# Designing a minibinder for a KOW domain-containing protein

The site on this KOW domain-containing protein consists mostly of strands, where oily side chains lie among charged ones and polar backbone groups. A binder must cover the former without leaving the latter buried and unpartnered. All structures here are modelled, and every verdict on binding is a prediction drawn from scoring them.

Target sequence: MEHLMQMRTRFELSQIVVWKGKRGIYKGRVVGLHDDFVFIREIIITSMGIRLPGIIFRVEFEDVIARV

Starting 89-residue minibinder: MKLVEKNLSEEEKRELRRKARIVERKLKKLAKENGLEVTVNAQPFYGTISIFAYDKDAEGSVKEIRFKNTDDLDYIVKEGKKLIKIAAQ

Here is the predicted structure of the unmutated complex.
Amino acid sequence: MEHLMQMRTRFELSQIVVWKGKRGIYKGRVVGLHDDFVFIREIIITSMGIRLPGIIFRVEFEDVIARV
Amino acid sequence: MKLVEKNLSEEEKRELRRKARIVERKLKKLAKENGLEVTVNAQPFYGTISIFAYDKDAEGSVKEIRFKNTDDLDYIVKEGKKLIKIAAQ
């Protein structure tokens, strides 16, 4: 509980983060917070360079590897 | 996601947070009955409430719906129940 609360307080809404998923490294925007994990909406960059919103992932704190 | 701040008073922010807690409490039983978890976040800087419905054991496919601070509590709960049923399919 206490270490998870410390991890939770390091994330803020609208923050851009990078995380490790099953199929690779993803970038997204924090859209929700929880005591044990974070909700992130993936940012998908098209071949034309346009940023599109993807689906929302529930991401464990330890899987977040960077803040952009 | 573009940052669109709302100028809510401190009282409006407290009421938003209270509303979010009530919504979450009202949705937990239905979510659990459908094998799901529900999380309801108040977002005072944006004047919104977000409902997330998800399978605790699945990594992706979190369903989300968002409401304004001015939306009626009963309406938010009704839409939240619909979201849970969609997420359970």

Each variant carries binder substitutions made in the current lead, and replaces that lead only if superior to it.

## 1. Asn41Leu

What happens when leucine replaces the binder's first-strand Asn41, which hydrogen-bonds to the backbone of target Leu33?

The substitution is predicted to strengthen binding and is kept. Leu41 rests against target Gly32, Leu33 and Phe39, suggesting that nonpolar coverage outweighs the lost hydrogen bond.

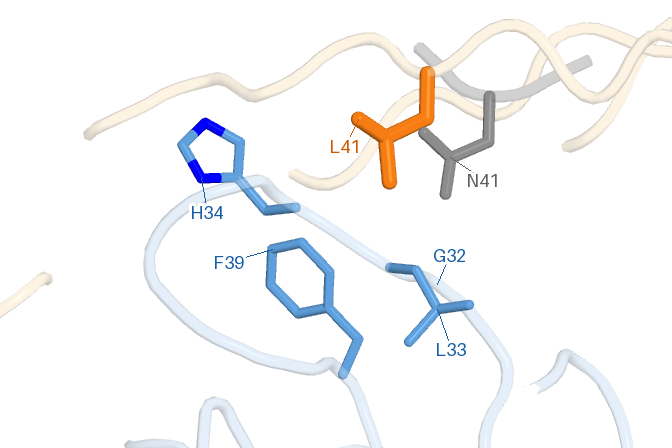
Asn41Leu beside target Gly32, Leu33, His34 and Phe39, with the old side chain gray, the new orange and target residues blue. In every panel, a dashed line is a polar contact in that particular model; only those that persist from model to model count as bonds in the text.

## 2. Glu59Asp + Arg66Glu

Loop residue Glu59 contacts target Lys22 and Phe57, while third-strand Arg66 grazes target Val31. How does shortening one and reversing the other's charge fare?

This variant is far inferior by the score. It has no reliable modelled placement, so contacts cannot show which substitution is responsible.

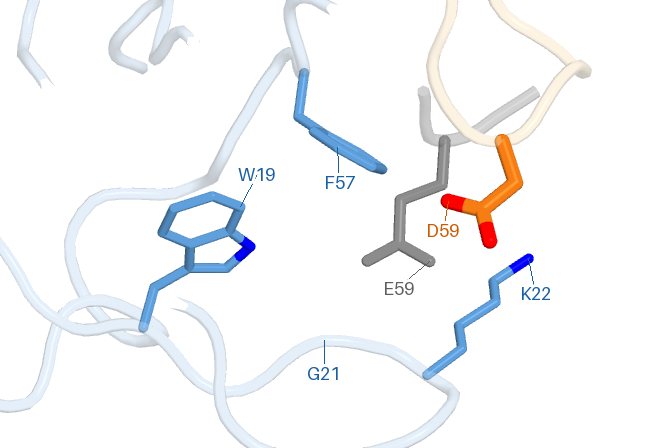
Glu59Asp near target Trp19, Gly21, Lys22 and Phe57.

## 3. Tyr54Glu + Glu59Trp

Second-strand Tyr54 lies against target Phe39 and Arg58, and Glu59 against target Lys22 and Phe57. What if they become glutamate and tryptophan?

The pair is predicted to weaken binding greatly, and no dependable complex emerges. Losing the tyrosine's aromatic packing is a plausible cause, though tryptophan's bulk may contribute.

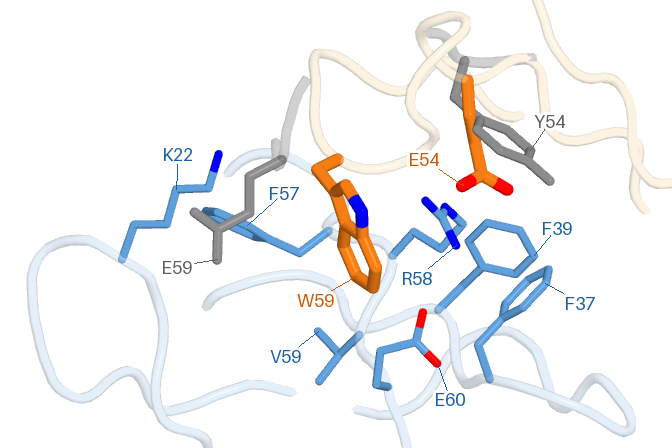
Tyr54Glu + Glu59Trp laid onto the earlier pose, near target Lys22, Phe39, Phe57 and Arg58.

## 4. Gln43Glu

How does a negative charge suit first-strand Gln43, which touches target Leu13?

By the score the variant is inferior, and its placement is uncertain. Glutamate has nearly glutamine's shape, so the likely cost is a charge lacking a partner in this arrangement.

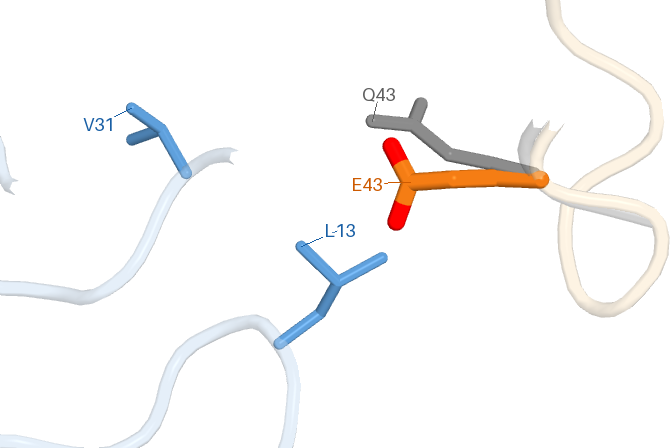
Gln43Glu laid onto the earlier pose, near target Leu13 and Val31.

## 5. Tyr54Pro + Arg66Glu

What do proline and glutamate do where Tyr54 meets target Phe39 and Arg58, and Arg66 brushes target Val31?

They are predicted to weaken binding sharply, leaving no trustworthy pose. Proline removes the aromatic ring and may disrupt the strand, but its effect cannot be separated from the charge reversal.

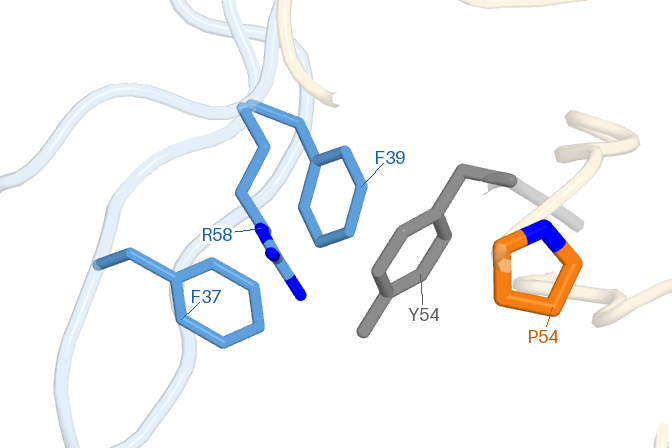
Tyr54Pro near target Phe37, Phe39 and Arg58.

## 6. Phe45Leu + Ser61Pro

In the binder's loops, Phe45 has no consistent target contact and Ser61 just reaches target Ile56. What follows from changing both?

The result is superior by the score and becomes the current lead. Pro61 meets target Ile55, binder Glu59 gains a backbone hydrogen bond with target Arg58, and Leu45 remains unengaged. Proline may steady the loop, though neither substitution is tested alone.

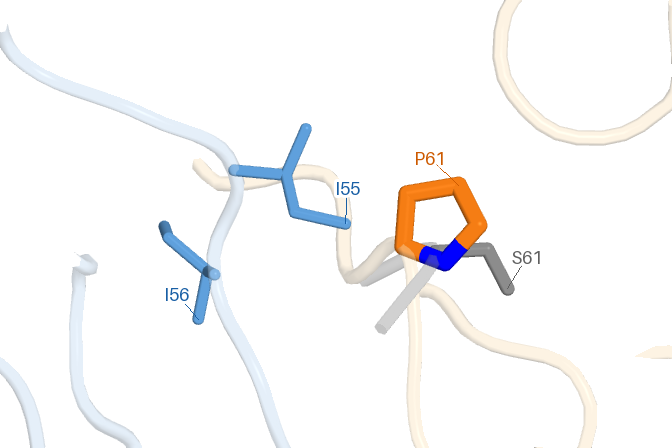
Ser61Pro near target Ile55 and Ile56.

## 7. Thr39Tyr

First-strand Thr39 leans on target Phe39. How does tyrosine compare?

It is far inferior by the score, with no settled binding arrangement. The large ring probably does not fit the available space.

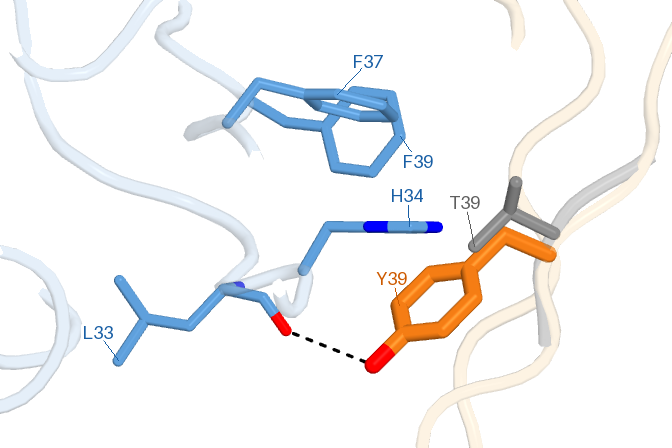
Thr39Tyr near target Leu33, His34, Phe37 and Phe39.

## 8. Leu3Val + Leu41Gln

Loop residue Leu3 touches target Leu13, and Leu41 covers target Gly32, Leu33 and Phe39. What if one shrinks and the other turns polar?

Predicted binding weakens greatly. Val3 loses steady contact, while Gln41 hydrogen-bonds to the backbone of target Leu33 but leaves Phe39. This echoes the original asparagine and suggests that covering Phe39 matters, although Leu3Val may share the blame.

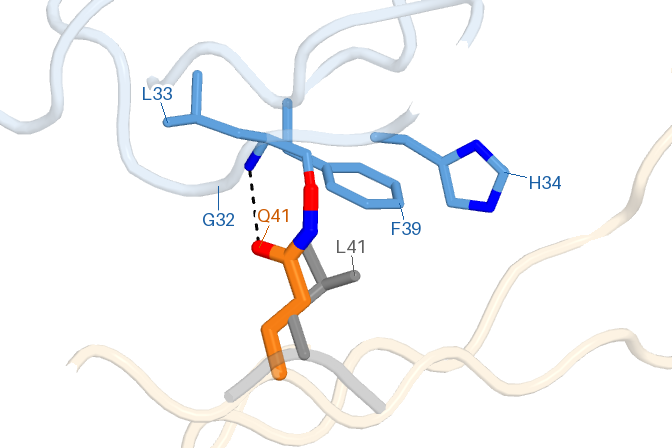
Leu41Gln near target Gly32, Leu33, His34 and Phe39.

## 9. Ala58Glu

What does glutamate do in place of loop residue Ala58, which skims target Arg58?

It is predicted to strengthen binding and is carried forward. Glu58 still only skims the arginine, which binder Val62 now contacts. Longer-range charge attraction may help, but the contacts offer no clear explanation.

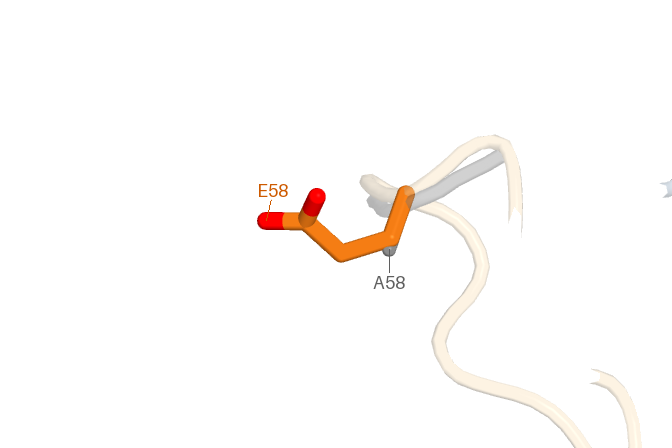
Ala58Glu, with no target residue close enough to draw.

## 10. Leu41Phe + Lys56Tyr

Leu41 sits against target Gly32, Leu33, His34 and Phe39, while the backbone of loop residue Lys56 hydrogen-bonds to target Arg58. How do aromatics fare here?

By the score this pair is far inferior, and the binder cannot be placed reliably. Phenylalanine may crowd a space that suits leucine, though the tyrosine could also disturb its loop.

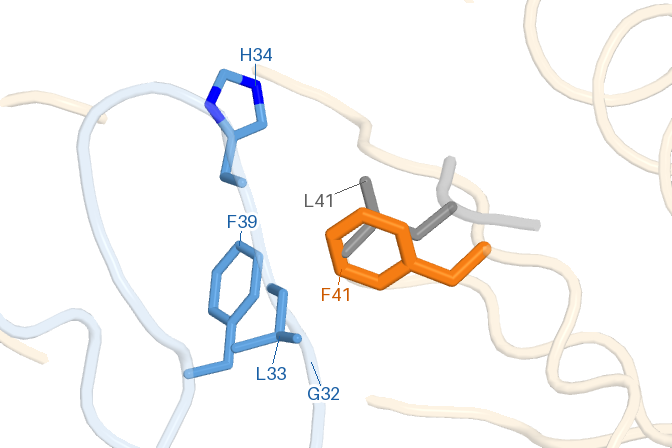
Leu41Phe near target Gly32, Leu33, His34 and Phe39.

## 11. Thr39Asn + Ile65Val

What comes of changing Thr39, against target Phe39, together with third-strand Ile65, which has no lasting target contact?

The variant is superior by the score, and both substitutions stay. Asn39 reaches target His34 as well as Phe39, while Val65 remains outside the interface. A compact polar residue seems to fit position 39, but the credit cannot be divided.

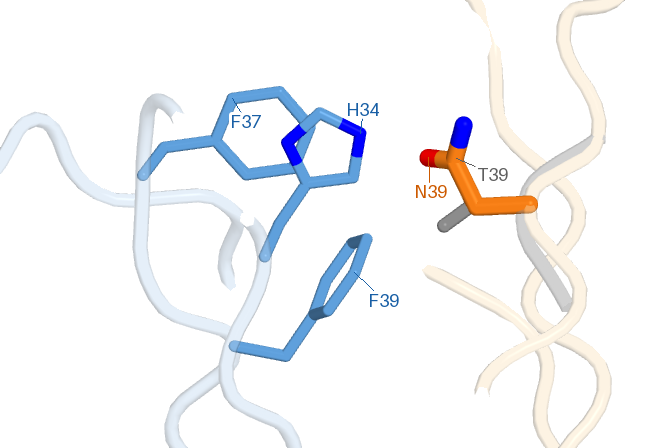
Thr39Asn near target His34, Phe37 and Phe39.

## 12. Gln43Glu + Phe52Val

Gln43 touches target Leu13, and second-strand Phe52 covers target Val31, Gly32 and Phe39. What if glutamate arrives alongside a smaller hydrophobic residue?

Together they are predicted to strengthen binding, giving a new current lead. The binder shifts: Glu43 contacts target Val31 and forms a salt bridge with target Arg41, Val52 meets target Phe39 and Ile56, and binder Leu3 moves to target Arg41 and Pro53. Since Gln43Glu alone is inferior in an earlier lead, removing the ring may permit a pose in which the charge finds a partner.

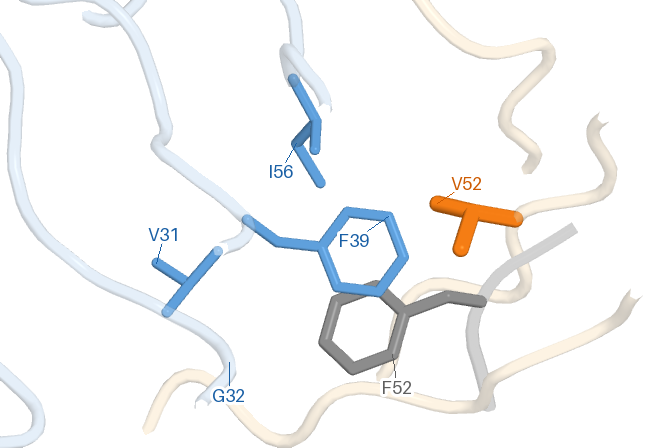
Phe52Val near target Val31, Gly32, Phe39 and Ile56.

## 13. Gly60Ala + Pro61Val

Gly60 pairs its backbone with target Arg58, and Pro61 rests on target Phe57. How does this binder loop respond to alanine and valine?

The change is predicted to weaken binding. Ala60 keeps the hydrogen bond and Val61 touches target Ile55 and Phe57, but binder Val62 loses its backbone bond with target Ile56. Glycine and proline may favor the loop shape that this pairing needs.

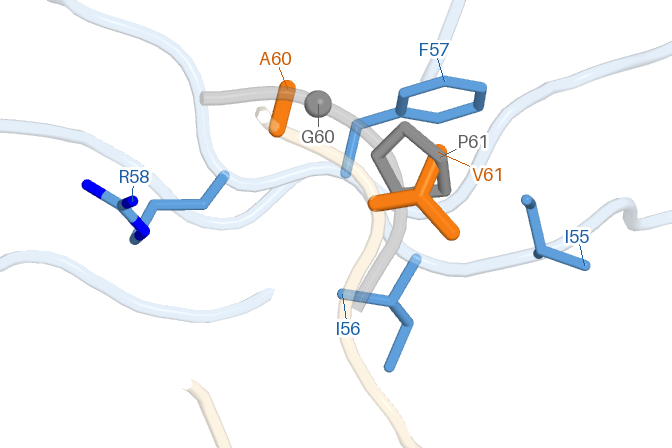
Gly60Ala + Pro61Val near target Ile55, Ile56, Phe57 and Arg58.

## 14. Asp55Val + Glu59Asp

Loop residue Asp55 grazes target Arg58, while Glu59 hydrogen-bonds to the backbone of target Glu60, near target Asp63. What if one acid goes and the other shortens?

The score is essentially unchanged, so the current lead stands. Val55 makes no steady contact. Binder Asp59 and Asp57 gain salt bridges with target Arg58, but binder Lys56 and Glu58 lose their backbone bonds to it, perhaps cancelling the benefit.

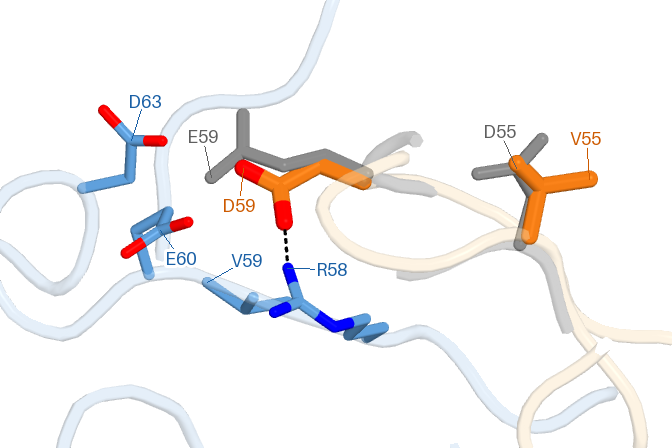
Asp55Val + Glu59Asp near target Arg58, Val59, Glu60 and Asp63.

## 15. Glu64Gln

Third-strand Glu64 forms a salt bridge with target Arg41 and touches target Ile56. What does neutralizing it do?

Predicted binding holds level, and the substitution is not kept. Gln64 contacts target Ile55 and Ile56 and hydrogen-bonds to the latter's backbone, which plausibly compensates for the salt bridge.

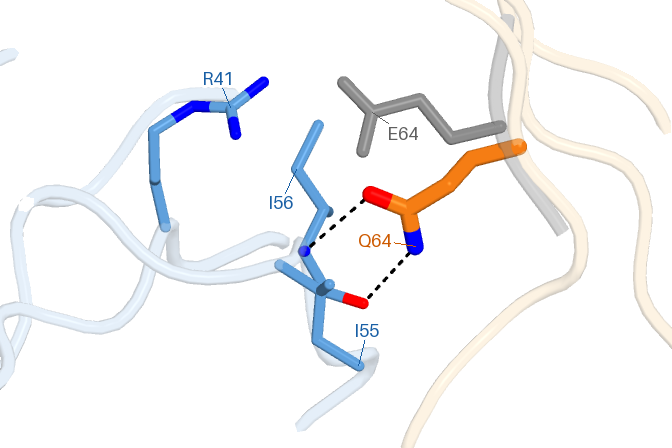
Glu64Gln near target Arg41, Ile55 and Ile56.

## 16. Ser50Ala + Glu58Gln

Second-strand Ser50 hydrogen-bonds to target Arg41, and the backbone of Glu58 to target Arg58. What happens without the hydroxyl and the charge?

The variant roughly ties with the current lead, which remains. Ala50 only brushes target Arg41 and Ile56, while Gln58 retains the backbone bond. Neither lost feature appears essential in this pose.

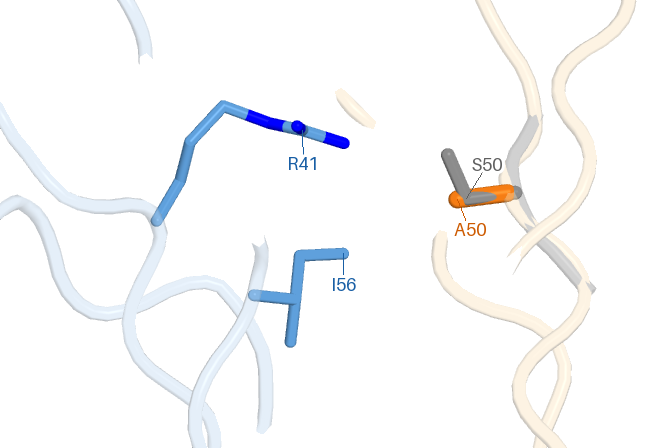
Ser50Ala near target Arg41 and Ile56.

## 17. Glu58Val

What if Glu58, bonded through its backbone to target Arg58, becomes nonpolar?

The score hardly moves, and glutamate stays. Val58 preserves the bond, suggesting that the backbone matters more than the side chain in this pose.

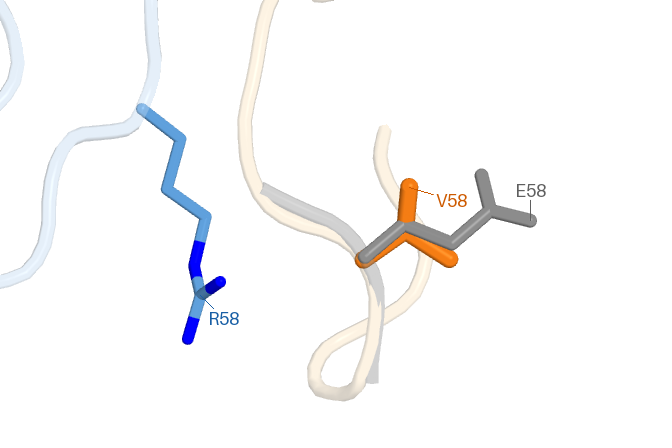
Glu58Val near target Arg58.

## 18. Val62Glu + Glu64Lys

Loop residue Val62 meets target Ile56 through both packing and backbone pairing, while Glu64 engages target Arg41 and Ile56. How do a new charge and a reversed one fare?

They are predicted to weaken binding severely. Glu62 merely grazes target Arg58, Lys64 scarcely reaches target Ile56, and binder Ser50, Val52 and Lys56 also lose contacts. An acid on a hydrophobic patch and a lysine near target Arg41 could each be responsible.

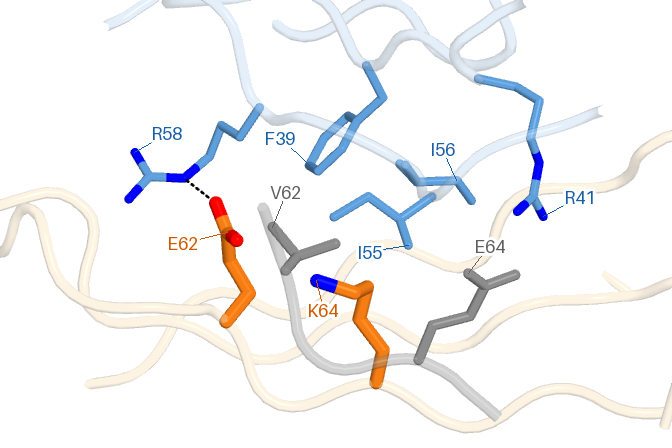
Val62Glu + Glu64Lys near target Phe39, Arg41, Ile55, Ile56 and Arg58.

## What does this target want from a binder?

The best design overall is variant 12, far superior to the start by the score and with a confidently modelled interface. It carries Thr39Asn + Asn41Leu + Gln43Glu + Phe45Leu + Phe52Val + Ala58Glu + Ser61Pro + Ile65Val.

Final sequence: MKLVEKNLSEEEKRELRRKARIVERKLKKLAKENGLEVNVLAEPLYGTISIVAYDKDEEGPVKEVRFKNTDDLDYIVKEGKKLIKIAAQ

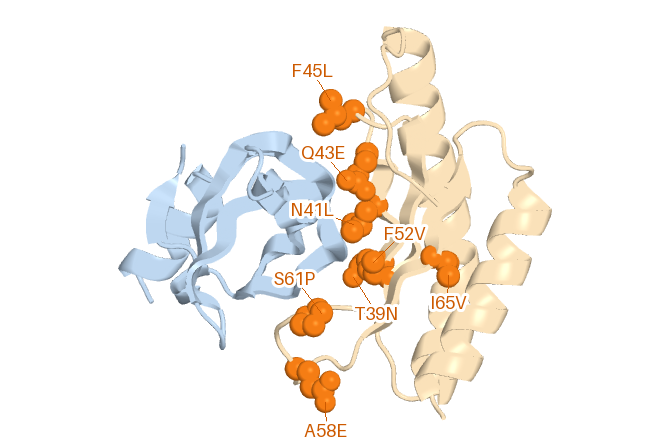
The final complex, with the target pale blue, the binder pale orange and the changed side chains as orange spheres.

The predictions favor a hydrophobic center over target Phe39 and Ile56, built from binder Leu41, Val52, Tyr54 and Val62, with a compact residue at binder position 39. Beside it, binder Glu43 pairs with target Arg41, an arrangement seen only with Val52. They also favor a binder loop containing Gly60 and Pro61 that offers backbone hydrogen bonds to target Ile56 and Arg58. Binder position 58 tolerates varied side chains, and 64 accepts glutamate or glutamine.

The predictions argue against a bulky ring at binder position 39 and an unpartnered charge at 43. On the less certain evidence of paired substitutions, they also disfavor polar or aromatic replacements for Leu41, removing Tyr54, an acid at 62 or 66, and a positive charge at 64.